The target is a DUF3486 family protein from Acidovorax sp. KKS102, and the sequence used here may be a single domain of it. Its binding site is mostly helical, with nonpolar residues such as L61, V64, I68, L71, L85 and M86 lying alongside the charged E65, R67 and E90 and the loop residue P79.

Target sequence: MPAELQDQLRGRLLATGFAQFEEHSEWLRREGFSISKSAIHRYATAHATAIMAQQRTDSSLSLVESRIRCLEIASSLAPSTTADLMRDAEELLKWVYRP

Starting design, an 86-residue minibinder: NNYPPTKKDLVLIDELIDEIDGLLDEFWEENSSKYDASDAEFRRAKEAVLQIVRQQARAAGPSDPAKYIGNAFALLLWILPLKPPN

Structure prediction before any mutation:
């Protein structure tokens, strides 16, 4: 599978929140590649960290989606207050936008 | 601490989250023109806020609705970018 399609698949996975695997499979079929939704799911699971790390350099997510992701991550750290949650999310957001 | 929550607590938390959901929708109906965000982006932001507040209420108990309403608005306002000035 060409590198251009691999980049597009990774972008589609990010945009859909690592979901809609049947739709990704149908898209690849139209591009001439027979790859099952379960194979795409396994790929997404195996490479999630690397695909999310690529996000830093691609900056394809909207500002709103980036803020949501940072709040979700900060929430997993079990902050004591909502103010601490937002402070932790702000620190993560700075990381996302670092060159 | 409210661990594990009782069945009564879970009902009260569901009712609280439904109230906040409605309040955030009313806010958006009145204020969406001020923000550089689509209806779809608002809905995603709202769902994230509701999930976070639900977990806060499960951990601390549902007895102070005003606190959770305030937390929900603080979180939503942190997510939503204001439109740039003219």
């Amino acid at each position: 599978m060409p590198a251009e399609l691999q980049d597009q698949l990774r972008g589609r996975l990010l945009a859909t929140g690592f979901a809609q695997f049947e739709e990704h499979s149908e898209w690849l079929r139209r591009e001439g590649f027979s790859i099952s939704k379960s194979a795409i799911h396994r790929y997404a699971t195996a490479h999630a960290t690397a695909i999310m790390a690529q996000q830093r350099t691609d900056s394809s997510l909207s500002l709103v989606e980036s803020r949501i992701r940072c709040l979700e991550i900060a929430s997993s750290l079990a902050p004591s207050t909502t103010a601490d949650l937002m402070r932790d999310a702000e620190e993560l957001l700075k990381w996302v936008y670092r060159p | 601490n409210n661990y594990p929550p009782t069945k009564k607590d879970l009902v009260l938390i569901d009712e609280l989250i439904d109230e906040i959901d409605g309040l955030l929708d009313e806010f958006w109906e009145e204020n969406s023109s001020k923000y550089d965000a689509s209806d779809a982006e608002f809905r995603r932001a709202k769902e994230a806020v509701l999930q976070i507040v639900r977990q806060q209420a499960r951990a601390a108990g549902p007895s102070d609705p005003a606190k959770y309403i305030g937390n929900a608005f603080a979180l939503l306002l942190w997510i939503l970018p204001l439109k740039p000035p003219n």

The binder meets this site mainly through its second and third helices, and all edits refer to binder positions. Every structure and outcome described here is computed, and none comes from an experiment.

## Design 1

Q56L + L75Q + P81N comes out ahead of the starting design in the prediction. In helix 2, L56 trades a hydrogen bond to target T82 for nonpolar contact with target P79. In helix 3, Q75 keeps target L71 and L85 but gives up T82 and M86. Loop residue 81 moves from target L63 and V64 to R67. No single edit can be credited, and all three carry forward in the best design so far.

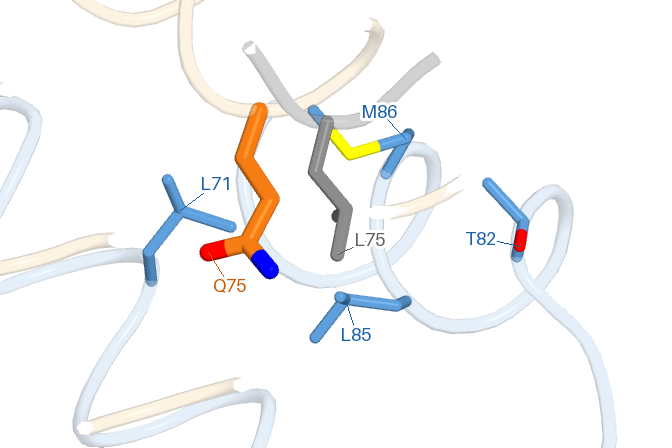
L75Q with target L71, T82, L85 and M86, showing the old side chain in gray, the new one in orange and target residues in blue. These views use one predicted model apiece and draw its polar contacts as dashes; only those that persist from model to model count as bonds in the text.

## Design 2

With E19L + W78Y + I79V, predicted affinity decreases sharply, and the binder cannot be placed reliably. Before the edits, W78 in helix 3 lies against target R67, L71, M86, A89, E90 and L93, hydrogen bonding to E90 and, through the backbone, to R67. Neighboring I79 covers target V64, I68 and L71. Shrinking both probably underfills this surface, while E19 in helix 1 has no lasting contact to lose.

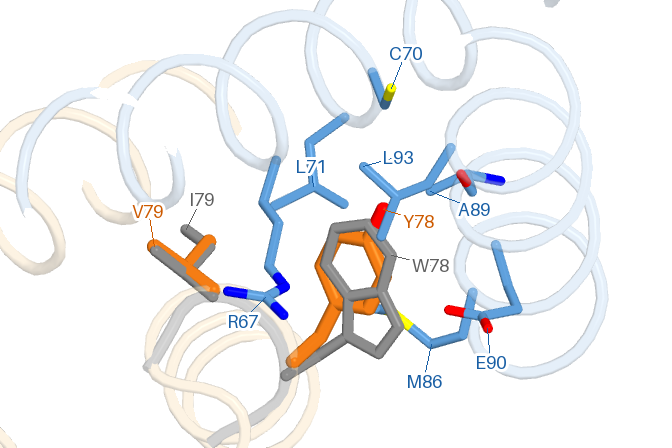
W78Y + I79V near target R67, L71, M86 and E90.

## Design 3

R44Y + W78V is expected to be a much weaker binder, with no dependable docking position. Tyrosine cannot reproduce the salt bridge from R44, in helix 2, to target E65. Valine has neither the broad ring nor the side-chain hydrogen bond donor of W78. Either loss could explain the result.

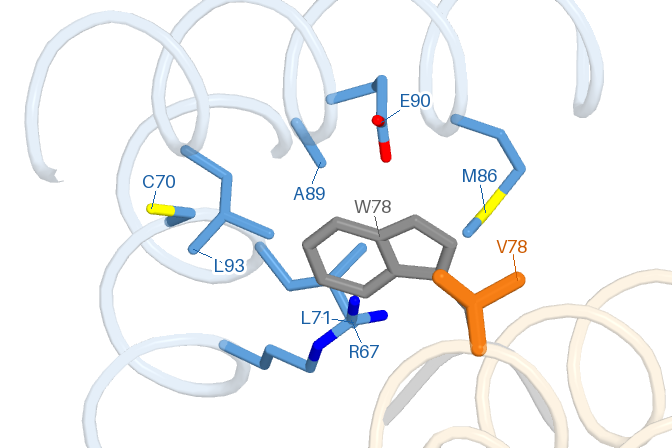
W78V, laid onto the earlier design's pose, near target R67, M86, E90 and L93.

## Design 4

Predicted binding is far weaker for R44Y + A74G, and the complex is poorly defined even though W78 remains. Arginine suits position 44 because its long chain rests against target L61 and I68 while its charge pairs with E65. Glycine removes the methyl group that A74 presents to target M86 and may also loosen helix 3.

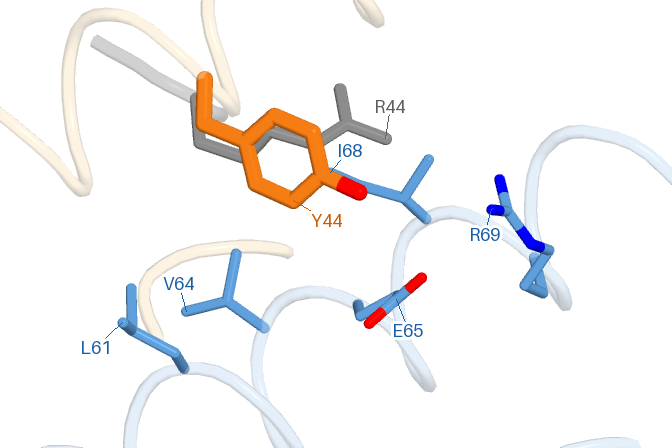
R44Y near target L61, V64, E65 and I68.

## Design 5

Q75L + N81P falls far behind in the prediction and yields no reliable placement. These edits restore two starting residues, replacing Q75 beside target L71 and L85 and N81 beside target R67. Only Q56L remains from design 1, which suggests that Q75, N81 or both matter in this background.

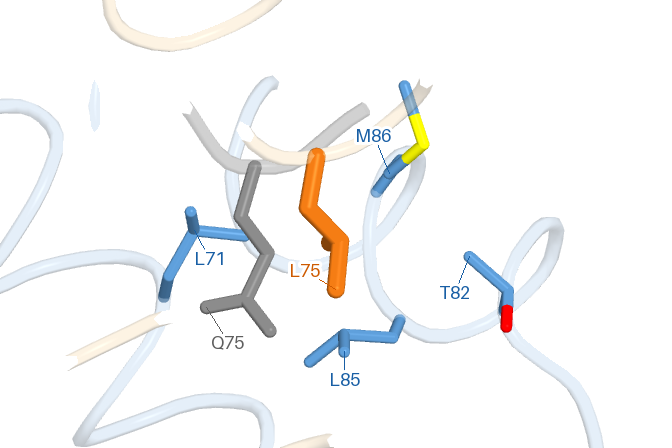
Q75L near target L71, T82, L85 and M86.

## Design 6

For V49P + W78F + N81I, predicted affinity decreases greatly, and the binding mode is uncertain. V49 has no persistent target contact, but proline may disrupt helix 2. Phenylalanine keeps an aromatic ring at 78 without a donor for target E90, and isoleucine removes the polar group beside target R67.

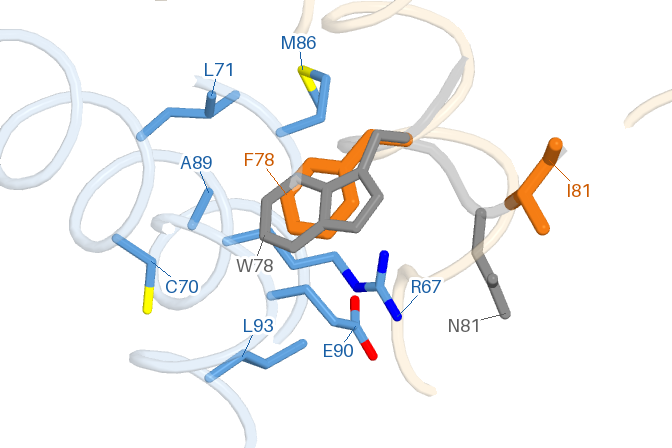
W78F + N81I, laid onto the earlier design's pose, near target R67, M86 and E90.

## Design 7

R44E + A74G + I79M comes out far behind in the prediction, without a trustworthy model of the complex. E44 would put a negative charge near target E65, a plausible source of repulsion. G74 again removes the side chain facing target M86, and M79 replaces a compact, branched residue with a more flexible one.

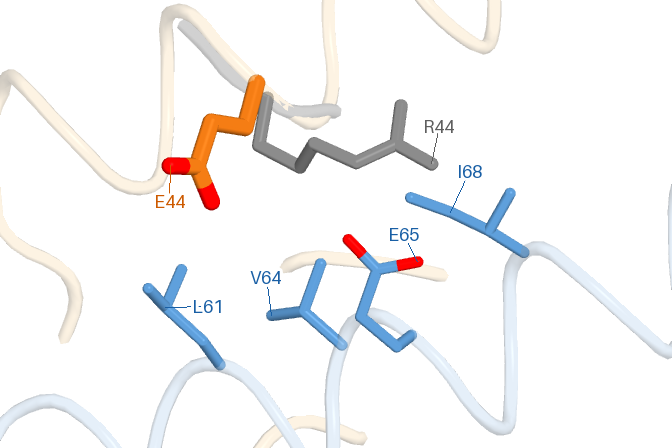
R44E, laid onto the earlier design's pose, near target L61, V64, E65 and I68.

## Design 8

A40I + L56Y + A74L is expected to bind much more weakly, and its position on the target is unresolved. All three side chains grow. A40 has no regular target contact, but L56 and A74 already reach target P79 and M86, respectively, so crowding is a possible cause.

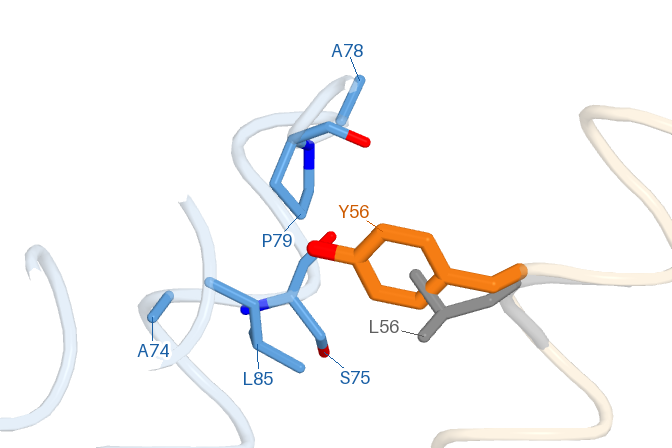
L56Y, laid onto the earlier design's pose, near target S75, P79 and L85.

## Design 9

With E41M + N71S, predicted affinity increases. In helix 2, M41 loses the glutamate's hydrogen bond to target S60 but still lies against S60, L61 and V64. An uncharged, nonpolar chain probably suits this largely hydrophobic patch. In helix 3, S71 stays in contact with target T82 without the asparagine's hydrogen bond. The edits are not separated here, and both carry forward in the new best design so far.

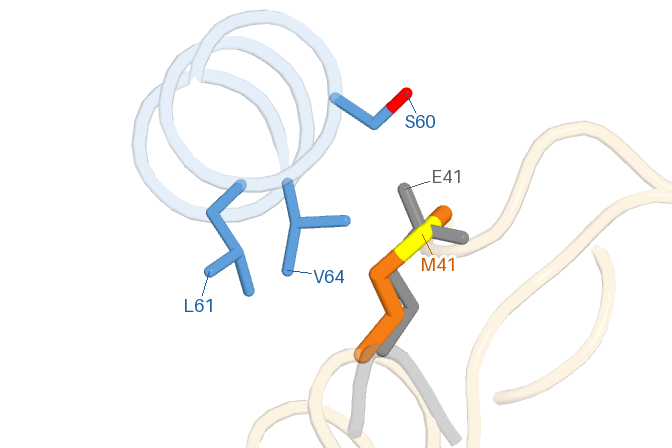
E41M near target S60, L61 and V64.

## Design 10

Predicted binding is much weaker with M41N + N81W. The shorter, polar N41 reaches only target V64, losing S60 and L61. W81 still touches only target R67, so its bulk brings no new partner. Reduced coverage at 41 may contribute to the decline.

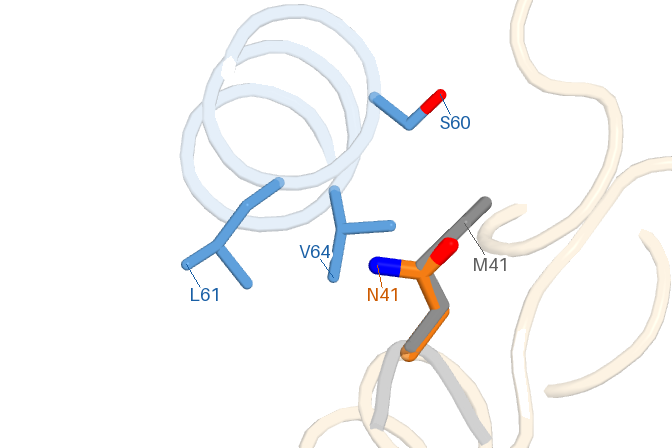
M41N near target S60, L61 and V64.

## Design 11

S71N + Q75L is expected to be a weaker binder than design 9. N71 regains its hydrogen bond to target T82, and L75 picks up target T82 and M86 while losing L85. Meanwhile, binder I52 and L56 lose target E72 and P79, respectively. The local gains may come at the expense of how helix 2 sits.

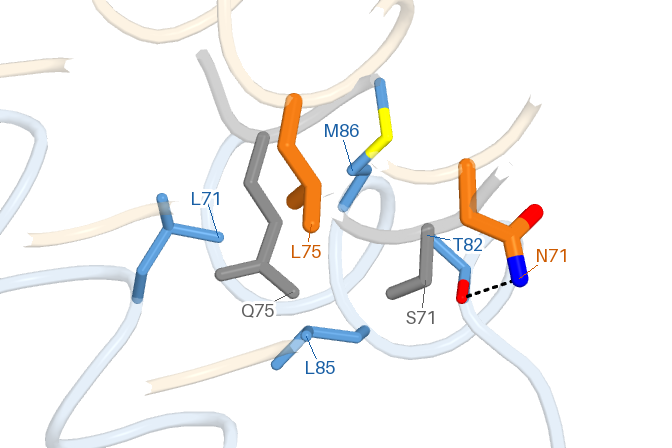
Q75L + S71N near target L71, T82, L85 and M86.

## Design 12

For D36F + R44H + A74G, predicted affinity decreases steeply. H44 keeps target I68 but offers E65 a hydrogen bond in place of the salt bridge. G74 only grazes target M86, and binder M41 loses target V64. Loop position 36 makes no lasting contact with either side chain, so the changes at 44 and 74 are the likelier causes.

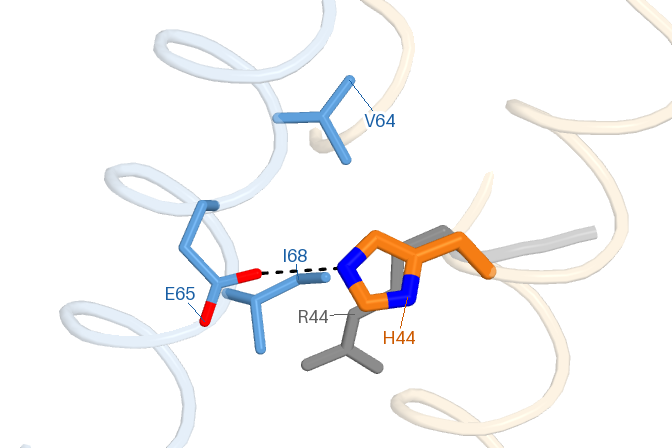
R44H near target V64, E65 and I68.

## Design 13

L56F + K67R + N81D comes out behind in the prediction. F56 extends from target P79 to S75 and L85, D81 forms a salt bridge with target R67, and binder S71 gains a hydrogen bond to target T82. Binder A74 loses target M86, and binder position 67, in helix 3, loses its marginal contact with T82. With these gains and losses mixed, the contacts do not clearly explain the outcome.

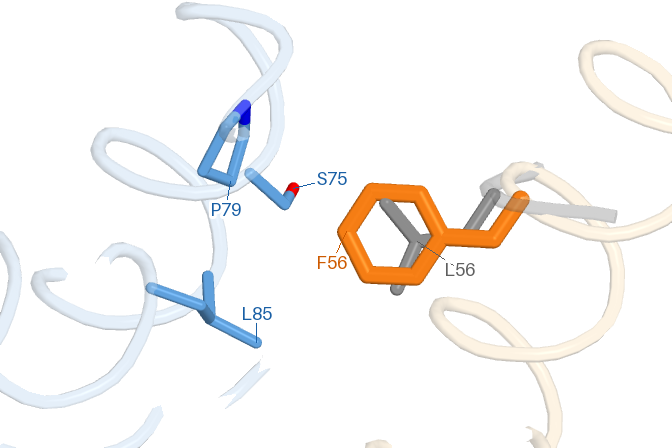
L56F near target S75, P79 and L85.

## Design 14

R44Y + W78Y + N81Q is expected to be a far weaker binder. The pose shifts, and Y44 hydrogen bonds to target E65 without pairing charges. Y78 keeps a hydrogen bond to target E90 and adds L71, but loses L93 and the backbone bond to R67. Q81 still meets target R67. The tyrosines appear to be incomplete substitutes despite their hydrogen bonds.

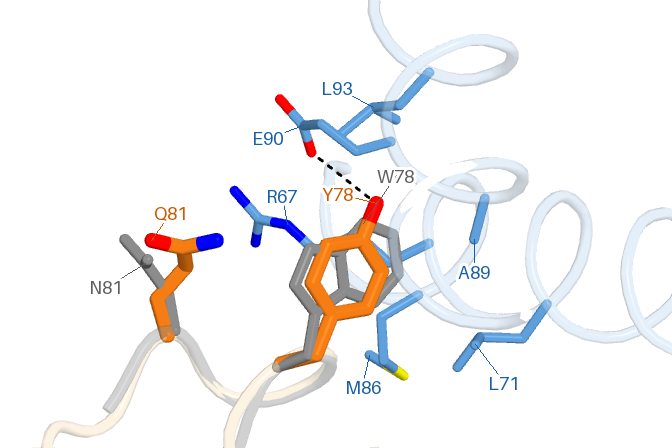
W78Y + N81Q near target R67, M86, E90 and L93, with the old binder laid onto the new pose.

## Design 15

Predicted binding is considerably weaker for D36Y + W78M. Y36 gains contact with target R56 and S60. M78 keeps the backbone bond to target R67 and adds L71, but loses L93 and the hydrogen bond to E90, while contacts along helix 2 rearrange. The new loop contacts apparently cannot make up for the missing tryptophan.

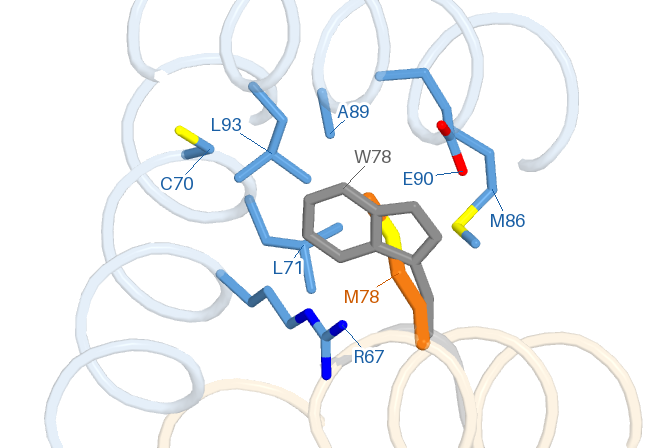
W78M near target R67, L71, M86, E90 and L93.

## Design 16

With R44M + A45M, predicted affinity decreases substantially. M44 touches target L61, V64 and I68 but no longer engages E65. Position 45, also in helix 2, goes from brushing target I68 to contacting V64, while binder M41 loses target L61 and V64. The missing salt bridge and competition for M41's patch may both contribute.

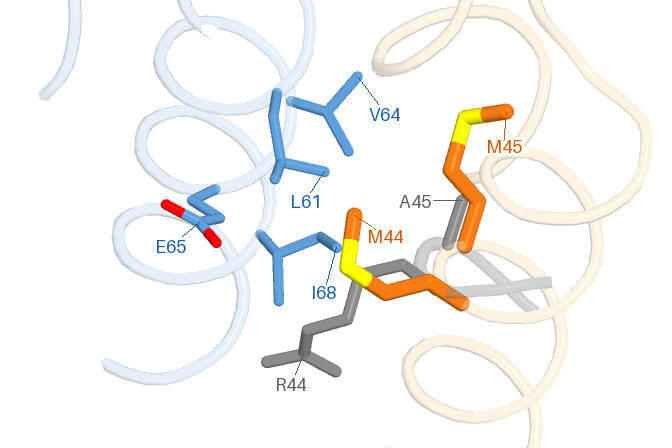
R44M + A45M near target L61, V64, E65 and I68.

## Overall best design

Design 9 is the best overall, combining E41M + Q56L + N71S + L75Q + P81N. Its predicted binding is far stronger than that of the starting design, and its interface is modelled with confidence.

Final sequence: NNYPPTKKDLVLIDELIDEIDGLLDEFWEENSSKYDASDAMFRRAKEAVLQIVRQLARAAGPSDPAKYIGSAFAQLLWILNLKPPN

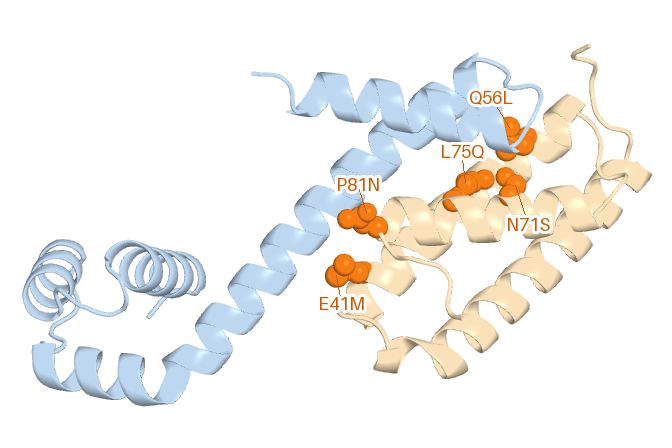
The final complex, with the target in pale blue, the binder in pale orange and side chains that differ from the start as orange spheres.

## What the predictions favor

The predictions favor tryptophan at binder position 78, spanning target R67, M86, A89 and L93 and hydrogen bonding to E90. They also favor arginine at 44, paired with target E65 and resting against I68. Every design that replaces either falls far behind, although each carries other edits too.

Around these, the favored binder side chains are mostly nonpolar: M41 against target S60, L61 and V64; A48 against I68; I52 against L71 and E72; L56 against P79; A74 against M86; and I79 against V64, I68 and L71. Neutral polar residues complete the interface, with S71 at target T82, Q75 at L71 and L85, and N81 at R67. The evidence for these preferences comes from combined edits, and A48 and I52 are never varied.

Changes to avoid, on the same evidence, include removing the positive charge at 44, shrinking 78, placing glycine or leucine at 74, using aromatic residues at 56 and restoring leucine at 75. An added hydrogen bond or salt bridge does not by itself ensure stronger predicted binding.